# A minibinder at the strands of an LRRCT domain-containing protein

The target, an LRRCT domain-containing protein from Euarchontoglires: MRVIQGSSARLLRLLNSNKFTLIGDNAFTGLSHLQYLFIENNDIWALSKFTFRGLKSLTHLDLRGNALNCDCKVKWLVEWLSHTNTTVAPIYCASPPRFQEHKVQDLPLREFDCITTDFVLYQTLSFPAVSAEPFLYSSDLYLALAQPGASACTILKWDYVERQLRDYDRIPGTCA

The starting binder, a 76-residue minibinder: SIIMTIAEAMDLAMANGYDPSNSSEVFNYIMDYAAEEDVKLAFESESDDEDEPSTYEEILAFRAQFERVAAERAAQ

This is the structural model for those sequences.
Amino acid sequence: MRVIQGSSARLLRLLNSNKFTLIGDNAFTGLSHLQYLFIENNDIWALSKFTFRGLKSLTHLDLRGNALNCDCKVKWLVEWLSHTNTTVAPIYCASPPRFQEHKVQDLPLREFDCITTDFVLYQTLSFPAVSAEPFLYSSDLYLALAQPGASACTILKWDYVERQLRDYDRIPGTCA
Amino acid sequence: SIIMTIAEAMDLAMANGYDPSNSSEVFNYIMDYAAEEDVKLAFESESDDEDEPSTYEEILAFRAQFERVAAERAAQ
């Protein structure tokens, strides 16, 4: 007879046999002590490169029995699997058809370059908009937003130092 | 420290509103409870050394025993 010590109980997480389709970027935030993570038998089709960040102690990961789409966004996972000390059982692609039932670990990395078509979330603006129109004025980049129910056009300006859009002005009337 | 069997821990989780048919959720609750309350969770193993860190195979054995009890409770 053995025991799992209370102090060691937080080393394990079970997420297996659910209907997850995605894992949020912050799902495992704060779990730097986690050693065993079980996520098999879900409907996960994609993983973010941030999914496993901060899991510094992870020794075993099980992702089997998911429905991974092996497009160019999987390149980070192939690279991570080749360099990690974490033990990961073989993972198989469900799509696209040319990679169906191929091991993720064996995917040809040079075919997974997203440089020209990969979009990433860069900034989230905290207000609703029905339309957005970018424009240049005096060599500066701006974004005009039409907000639902607003009687004014909100203008954002690109901040080259902070590298993000910032509130700049509001112009009465509708955005043209 | 208190020693609980998997069945006792399962019954505790059910008394706190957890559904054994969602075994991963019940499992994580029991693990958090054991950590917070400094409870030892007993299971069957080939090793008798209670102070030795569990191997991966022992973690799988614990999980398998847990899932068996969860399935039995879900069928009731």

Binder strand 2 pairs with the target's edge around R2 to G6. Helix 2 lies along target A9 to N18, and helix 3 covers the face bearing target Y36 and F38. All structures and binding effects here are computed, and none has been observed. Each candidate makes swaps in the parent, the best design so far.

## The rim and the paired strand

Binder D38 grazes target G6 and S7, and binder E67 grazes target L14 and N16. Do D38Y and E67L preserve, improve or reduce binding?

They reduce predicted binding. Y38 finds no steady partner, and L67 only brushes target N16. Both may expose hydrophobic surface for little return.

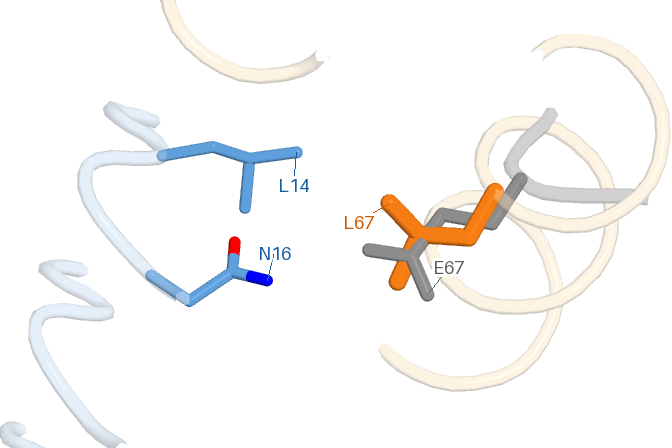
E67L near target L14 and N16, with the old side chain gray, the new one orange and target residues blue. Here and below, any dashes link polar atoms that lie close in one sampled model; a bond that most other predictions lack is treated as absent in the text.

Binder F43 rests against target R2, V3 and I4, and binder I59 against target L12, Y36 and F38. A colleague thinks F43L with I59V binds more poorly. Is that so?

Yes, by prediction. V59 keeps its partners and L43 its backbone hydrogen bond, but L43 no longer packs with target V3 or I4. Smaller side chains probably fill the interface less well.

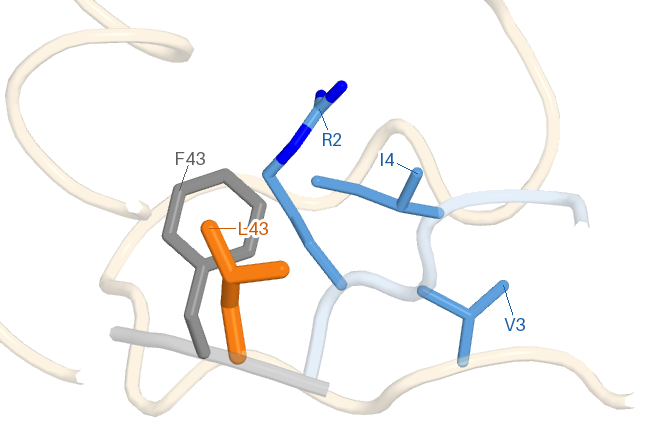
F43L beside target R2, V3 and I4.

Binder I3 skims target V3, while binder F27 sits on target L12 and L14. What would you expect from I3L with F27Y?

Expect much weaker binding. No reliable pose emerges, so the new contacts are unknown. A hydroxyl may suit that leucine patch poorly, though I3L could contribute.

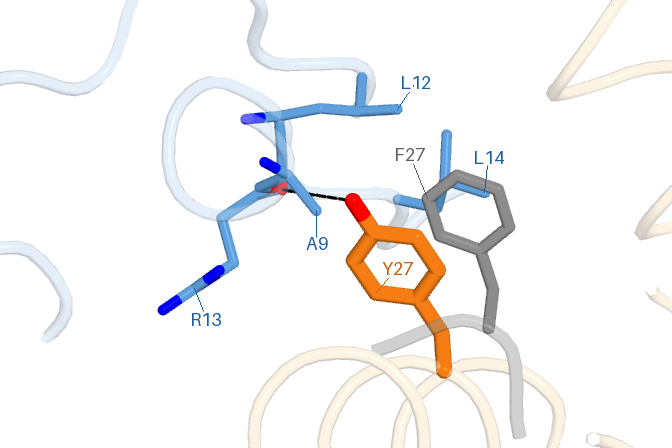
F27Y near target A9, L12, R13 and L14.

Binder L41 makes a backbone hydrogen bond with target I4, and binder S47 grazes target R2. Does L41E with S47I give the target a stronger partner?

No, a far weaker one in the model, with no dependable placement. A polar side chain at 41 might unsettle the pairing strand, but neither swap is tested alone.

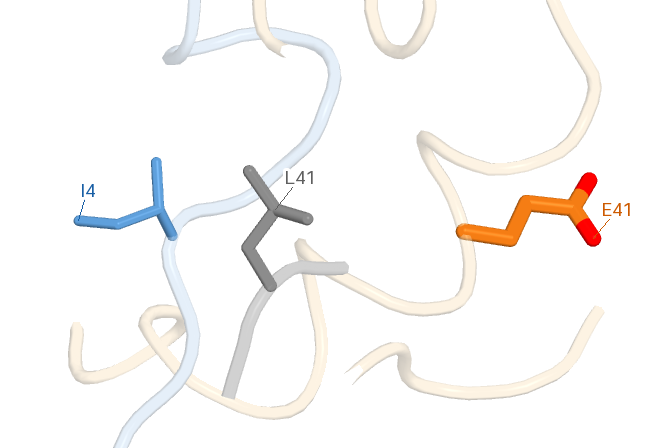
L41E near target I4, with the variant laid onto the parent's pose.

## Helix 3, strand 2 and helix 2

Binder I59 lies on target L12, Y36 and F38, and binder E67 at the fringe by target L14 and N16. How does binding respond to I59V with E67M?

Predicted binding falls. Both new residues keep the old partners, so the contacts leave this unexplained. Valine's missing carbon may loosen the fit.

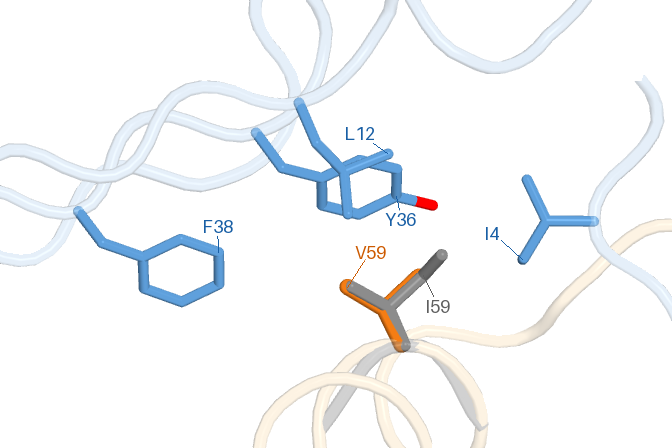
I59V among target I4, L12, Y36 and F38.

Binder K40 lies against target V3 and Q5, while binder R68 has no steady target contact. Is my colleague right that K40D with R68E binds more poorly?

No, it is predicted to bind more strongly, and it becomes the parent. D40 keeps the packing and adds a hydrogen bond to the target's G6 backbone, while binder E58 now packs against target R2. E68 makes no steady contact, but both swaps add negative charge, which may suit this arginine-rich site. Their shares cannot be separated.

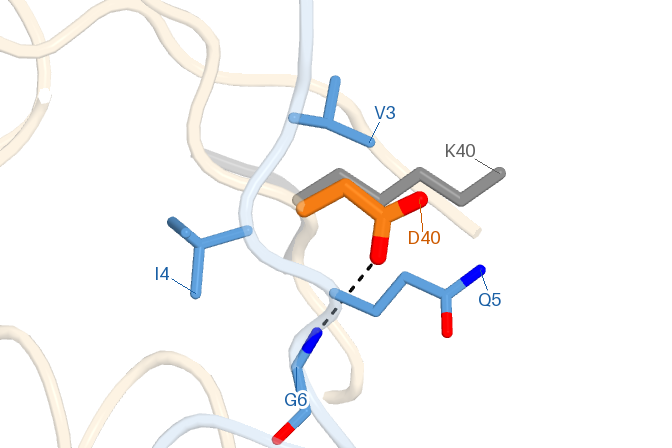
K40D beside target V3, I4, Q5 and G6.

Binder A35 nestles against target R10, and binder E67 skims target L14 and N16. What should A35V with E67M do?

Expect a large loss. M67 stays peripheral and V35 adds contact with target A9, but binder E36 loses its salt bridge to target R10, and binder R63 its hydrogen bond to target N16. Extra bulk at 35 may displace the helix.

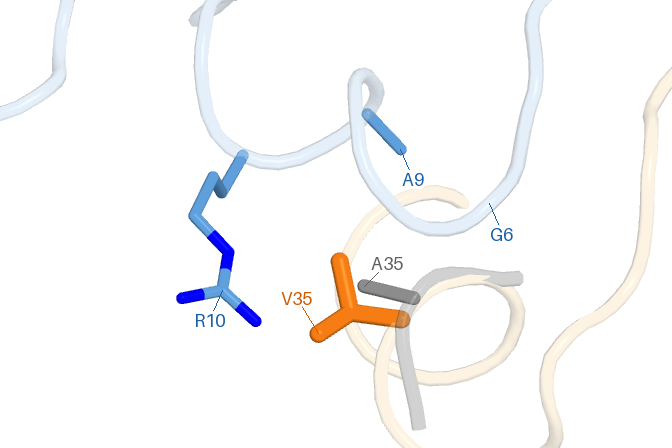
A35V near target G6, A9 and R10.

Binder F27 covers target L12 and L14, and binder D40 touches target V3 and Q5 and bonds to the G6 backbone. Would F27L with D40Y make a stronger partner?

No, a much weaker one is predicted. L27 lets go of target L12, and Y40 trades the bond to target G6 for one to Q5. Helix 2 also loses salt bridges to target R10 and R13, suggesting that it sits less well.

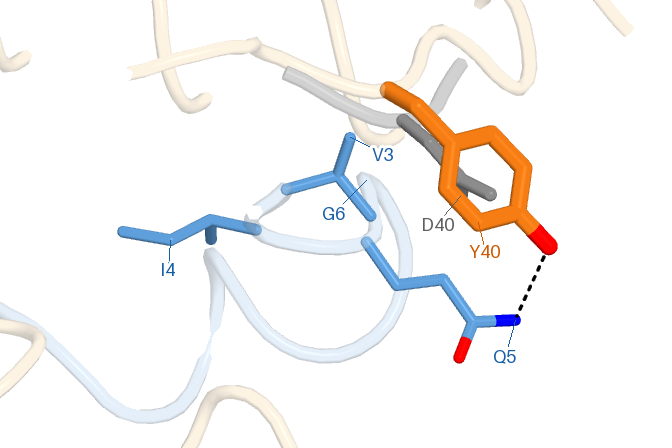
D40Y beside target V3, I4, Q5 and G6.

Binder A34 lightly touches target G6 and A9, and binder E58 packs and forms a salt bridge with target R2. Do A34I and E58W help, hurt or change nothing?

They sharply reduce computed binding. I34 packs more closely on target G6 and A9, and W58 still lies against target R2, but the salt bridge is gone. Lost charge pairing or crowding at 34 could be responsible.

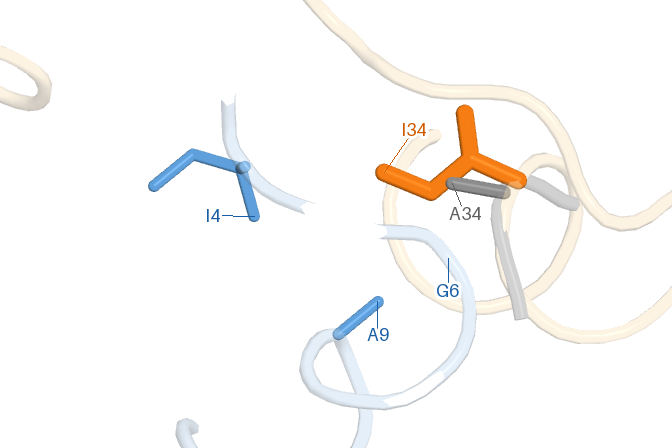
A34I near target I4, G6 and A9.

Binder F27 contacts target L12 and L14, and binder L41 pairs with the target's I4 backbone. My colleague expects F27G with L41Q to weaken binding. Do you agree?

Yes, the predicted loss is large. Q41 keeps the backbone bond, but G27 hardly reaches target L14. Glycine probably uncovers the leucine patch and destabilizes the helix.

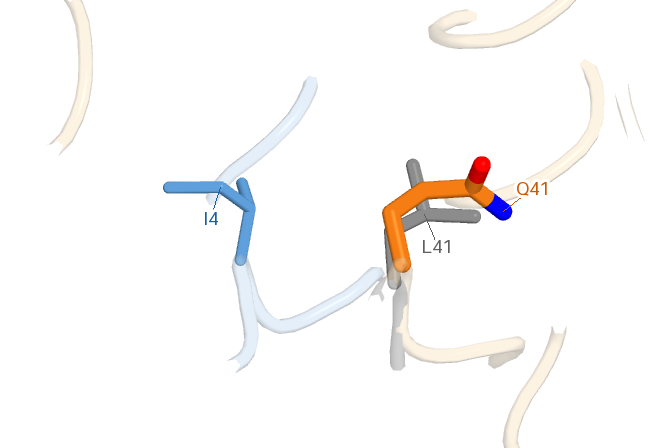
L41Q beside target I4.

## The aromatic face and the loop around target R2

Binder I59 meets target L12, Y36 and F38. Binder R63 leans on target L14 and F38, hydrogen-bonds to N16 and forms a salt bridge with target E40. What would you expect from I59S with R63Y?

Expect far weaker binding, with no trustworthy pose. Removing hydrophobic bulk and a positive charge together plausibly undoes the grip of helix 3.

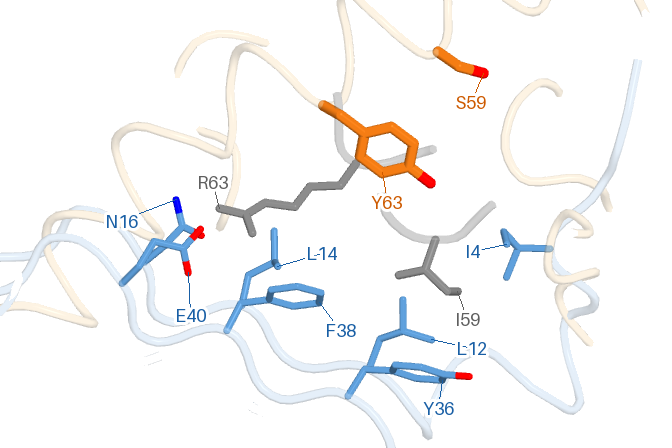
R63Y and I59S near target L12, L14, F38 and E40, with the variant laid onto the parent's pose.

In the parent, binder loop residues E50 and S54 have no steady target contact. Does E50A with S54L offer the target a stronger partner?

Yes, the model favors it, and it becomes the parent, retaining D40 and E68. A50 only brushes target R2, whereas L54 packs against target R2 and I4. Binder M31 now reaches I4 too. Better burial of that isoleucine is the likely gain, although S54L is not isolated.

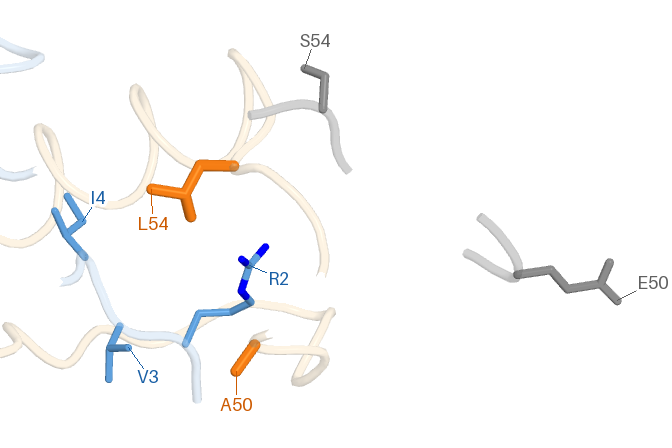
S54L and E50A near target R2, V3 and I4, with the old binder laid onto the new pose.

Binder F43 lies along target R2, V3 and I4, and binder Y56 against target Y36, F38 and H60. What happens to binding with F43D and Y56H?

It is predicted to drop steeply. D43 loses target V3 and I4. H56 hydrogen-bonds to target Y36 and H60, but both it and binder I59 lose target F38. The polar bonds apparently cannot replace hydrophobic cover.

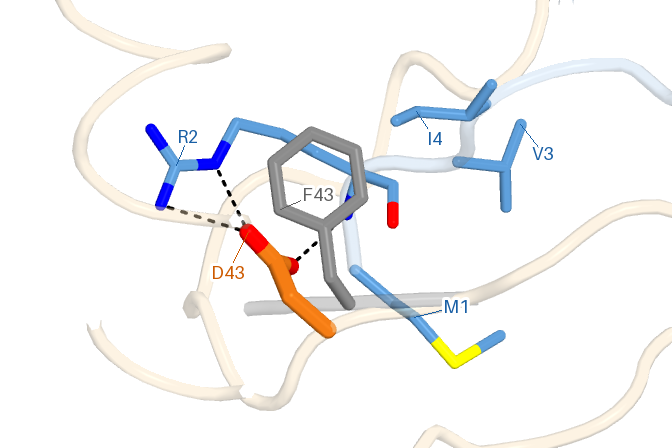
F43D beside target M1, R2, V3 and I4.

Binder S47 skims target M1 and R2, and binder I59 fits against target L12, Y36 and F38. Is a colleague right to suspect that S47E with I59Y binds more poorly?

Yes, according to the prediction. E47 forms no salt bridge, and Y59 gains target I4 but loses F38. The ring may be the wrong shape for this space.

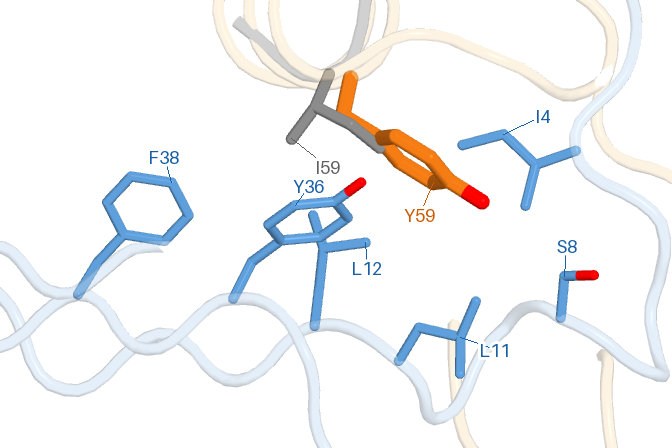
I59Y among target I4, L12, Y36 and F38.

Binder A35 abuts target R10, and binder I59 bridges target L12, Y36 and F38. What do you anticipate from A35Q with I59M?

Expect much weaker binding. Q35 gains a hydrogen bond to the target's R10 backbone, but M59 holds only target Y36. Unbranched methionine seems to fill the site poorly, and bulk at 35 may add to the cost.

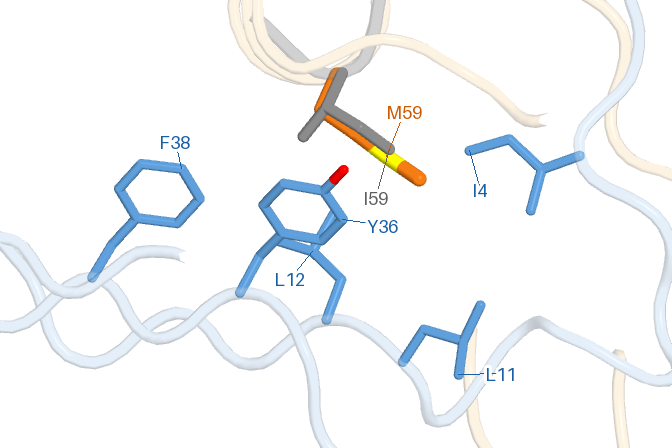
I59M among target I4, L12, Y36 and F38.

Binder F43 spans target R2, V3 and I4, and binder S45 rests on R2. Would F43R with S45G be a stronger partner?

No, it is modelled as far weaker. R43 bonds to the target's V3 backbone but loses I4 and brings positive charge close to target R2, which G45 scarcely touches. Repulsion and lost packing probably combine.

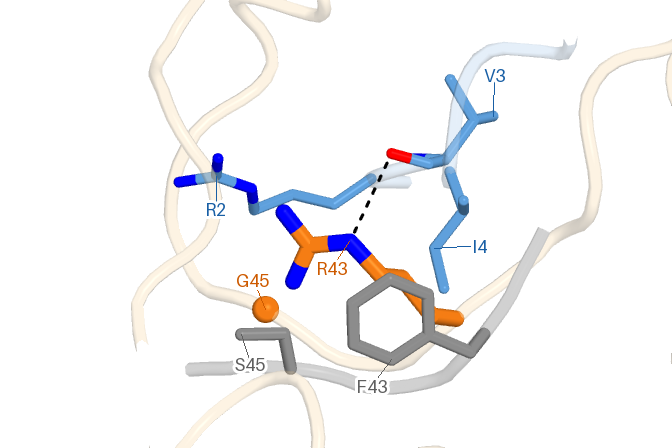
F43R and S45G near target R2, V3 and I4.

Binder F43 packs with target R2, V3 and I4, and binder Y56 with target Y36, F38 and H60. Is binding preserved, improved or reduced by F43I with Y56E?

It is reduced in the prediction. I43 keeps phenylalanine's partners. E56 hydrogen-bonds to target H60, yet it and binder I59 both lose target F38. This suggests that the ring at 56 matters, though isoleucine may also fit 43 less snugly.

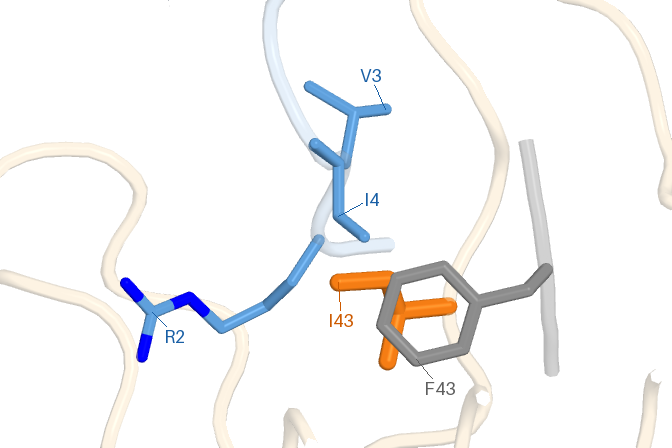
F43I beside target R2, V3 and I4.

## What the target favors

The best design carries K40D, E50A, S54L and R68E, and is predicted to bind far better than the start, in a confidently modelled pose: SIIMTIAEAMDLAMANGYDPSNSSEVFNYIMDYAAEEDVDLAFESESDDADEPLTYEEILAFRAQFEEVAAERAAQ

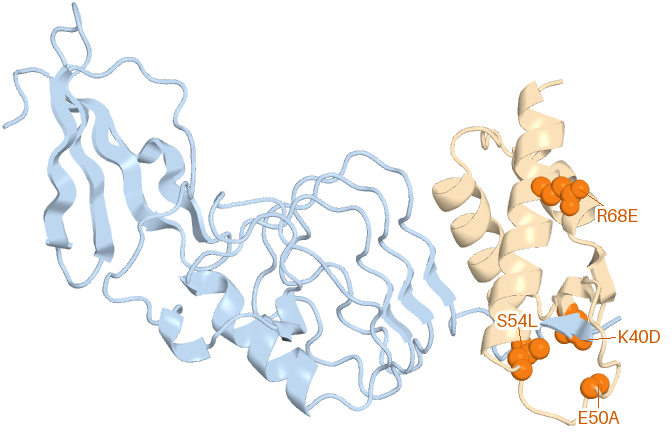
The final complex, with the target pale blue, the binder pale orange and side chains that differ from the start as orange spheres.

Because swaps come in pairs, preferences at single positions are inferences. The predictions favor a binder strand paired with the target's edge, with aspartate at binder 40 bonding to target G6 and leucine at 41. They favor hydrophobic cover of target I4 by binder F43 and L54, and of target L12 and L14 by binder F27. On the target's Y36 and F38 face, they prefer tyrosine at binder 56 and isoleucine at 59.

Around this core, the favored design pairs binder D32, E36 and E58 with the target's arginines, and binder R63 with target E40. The predictions argue against enlarging binder A34 or A35, adding hydrophobic residues at rim position 67, placing positive charge near target R2, or trading well-fitted hydrophobic side chains for polar ones.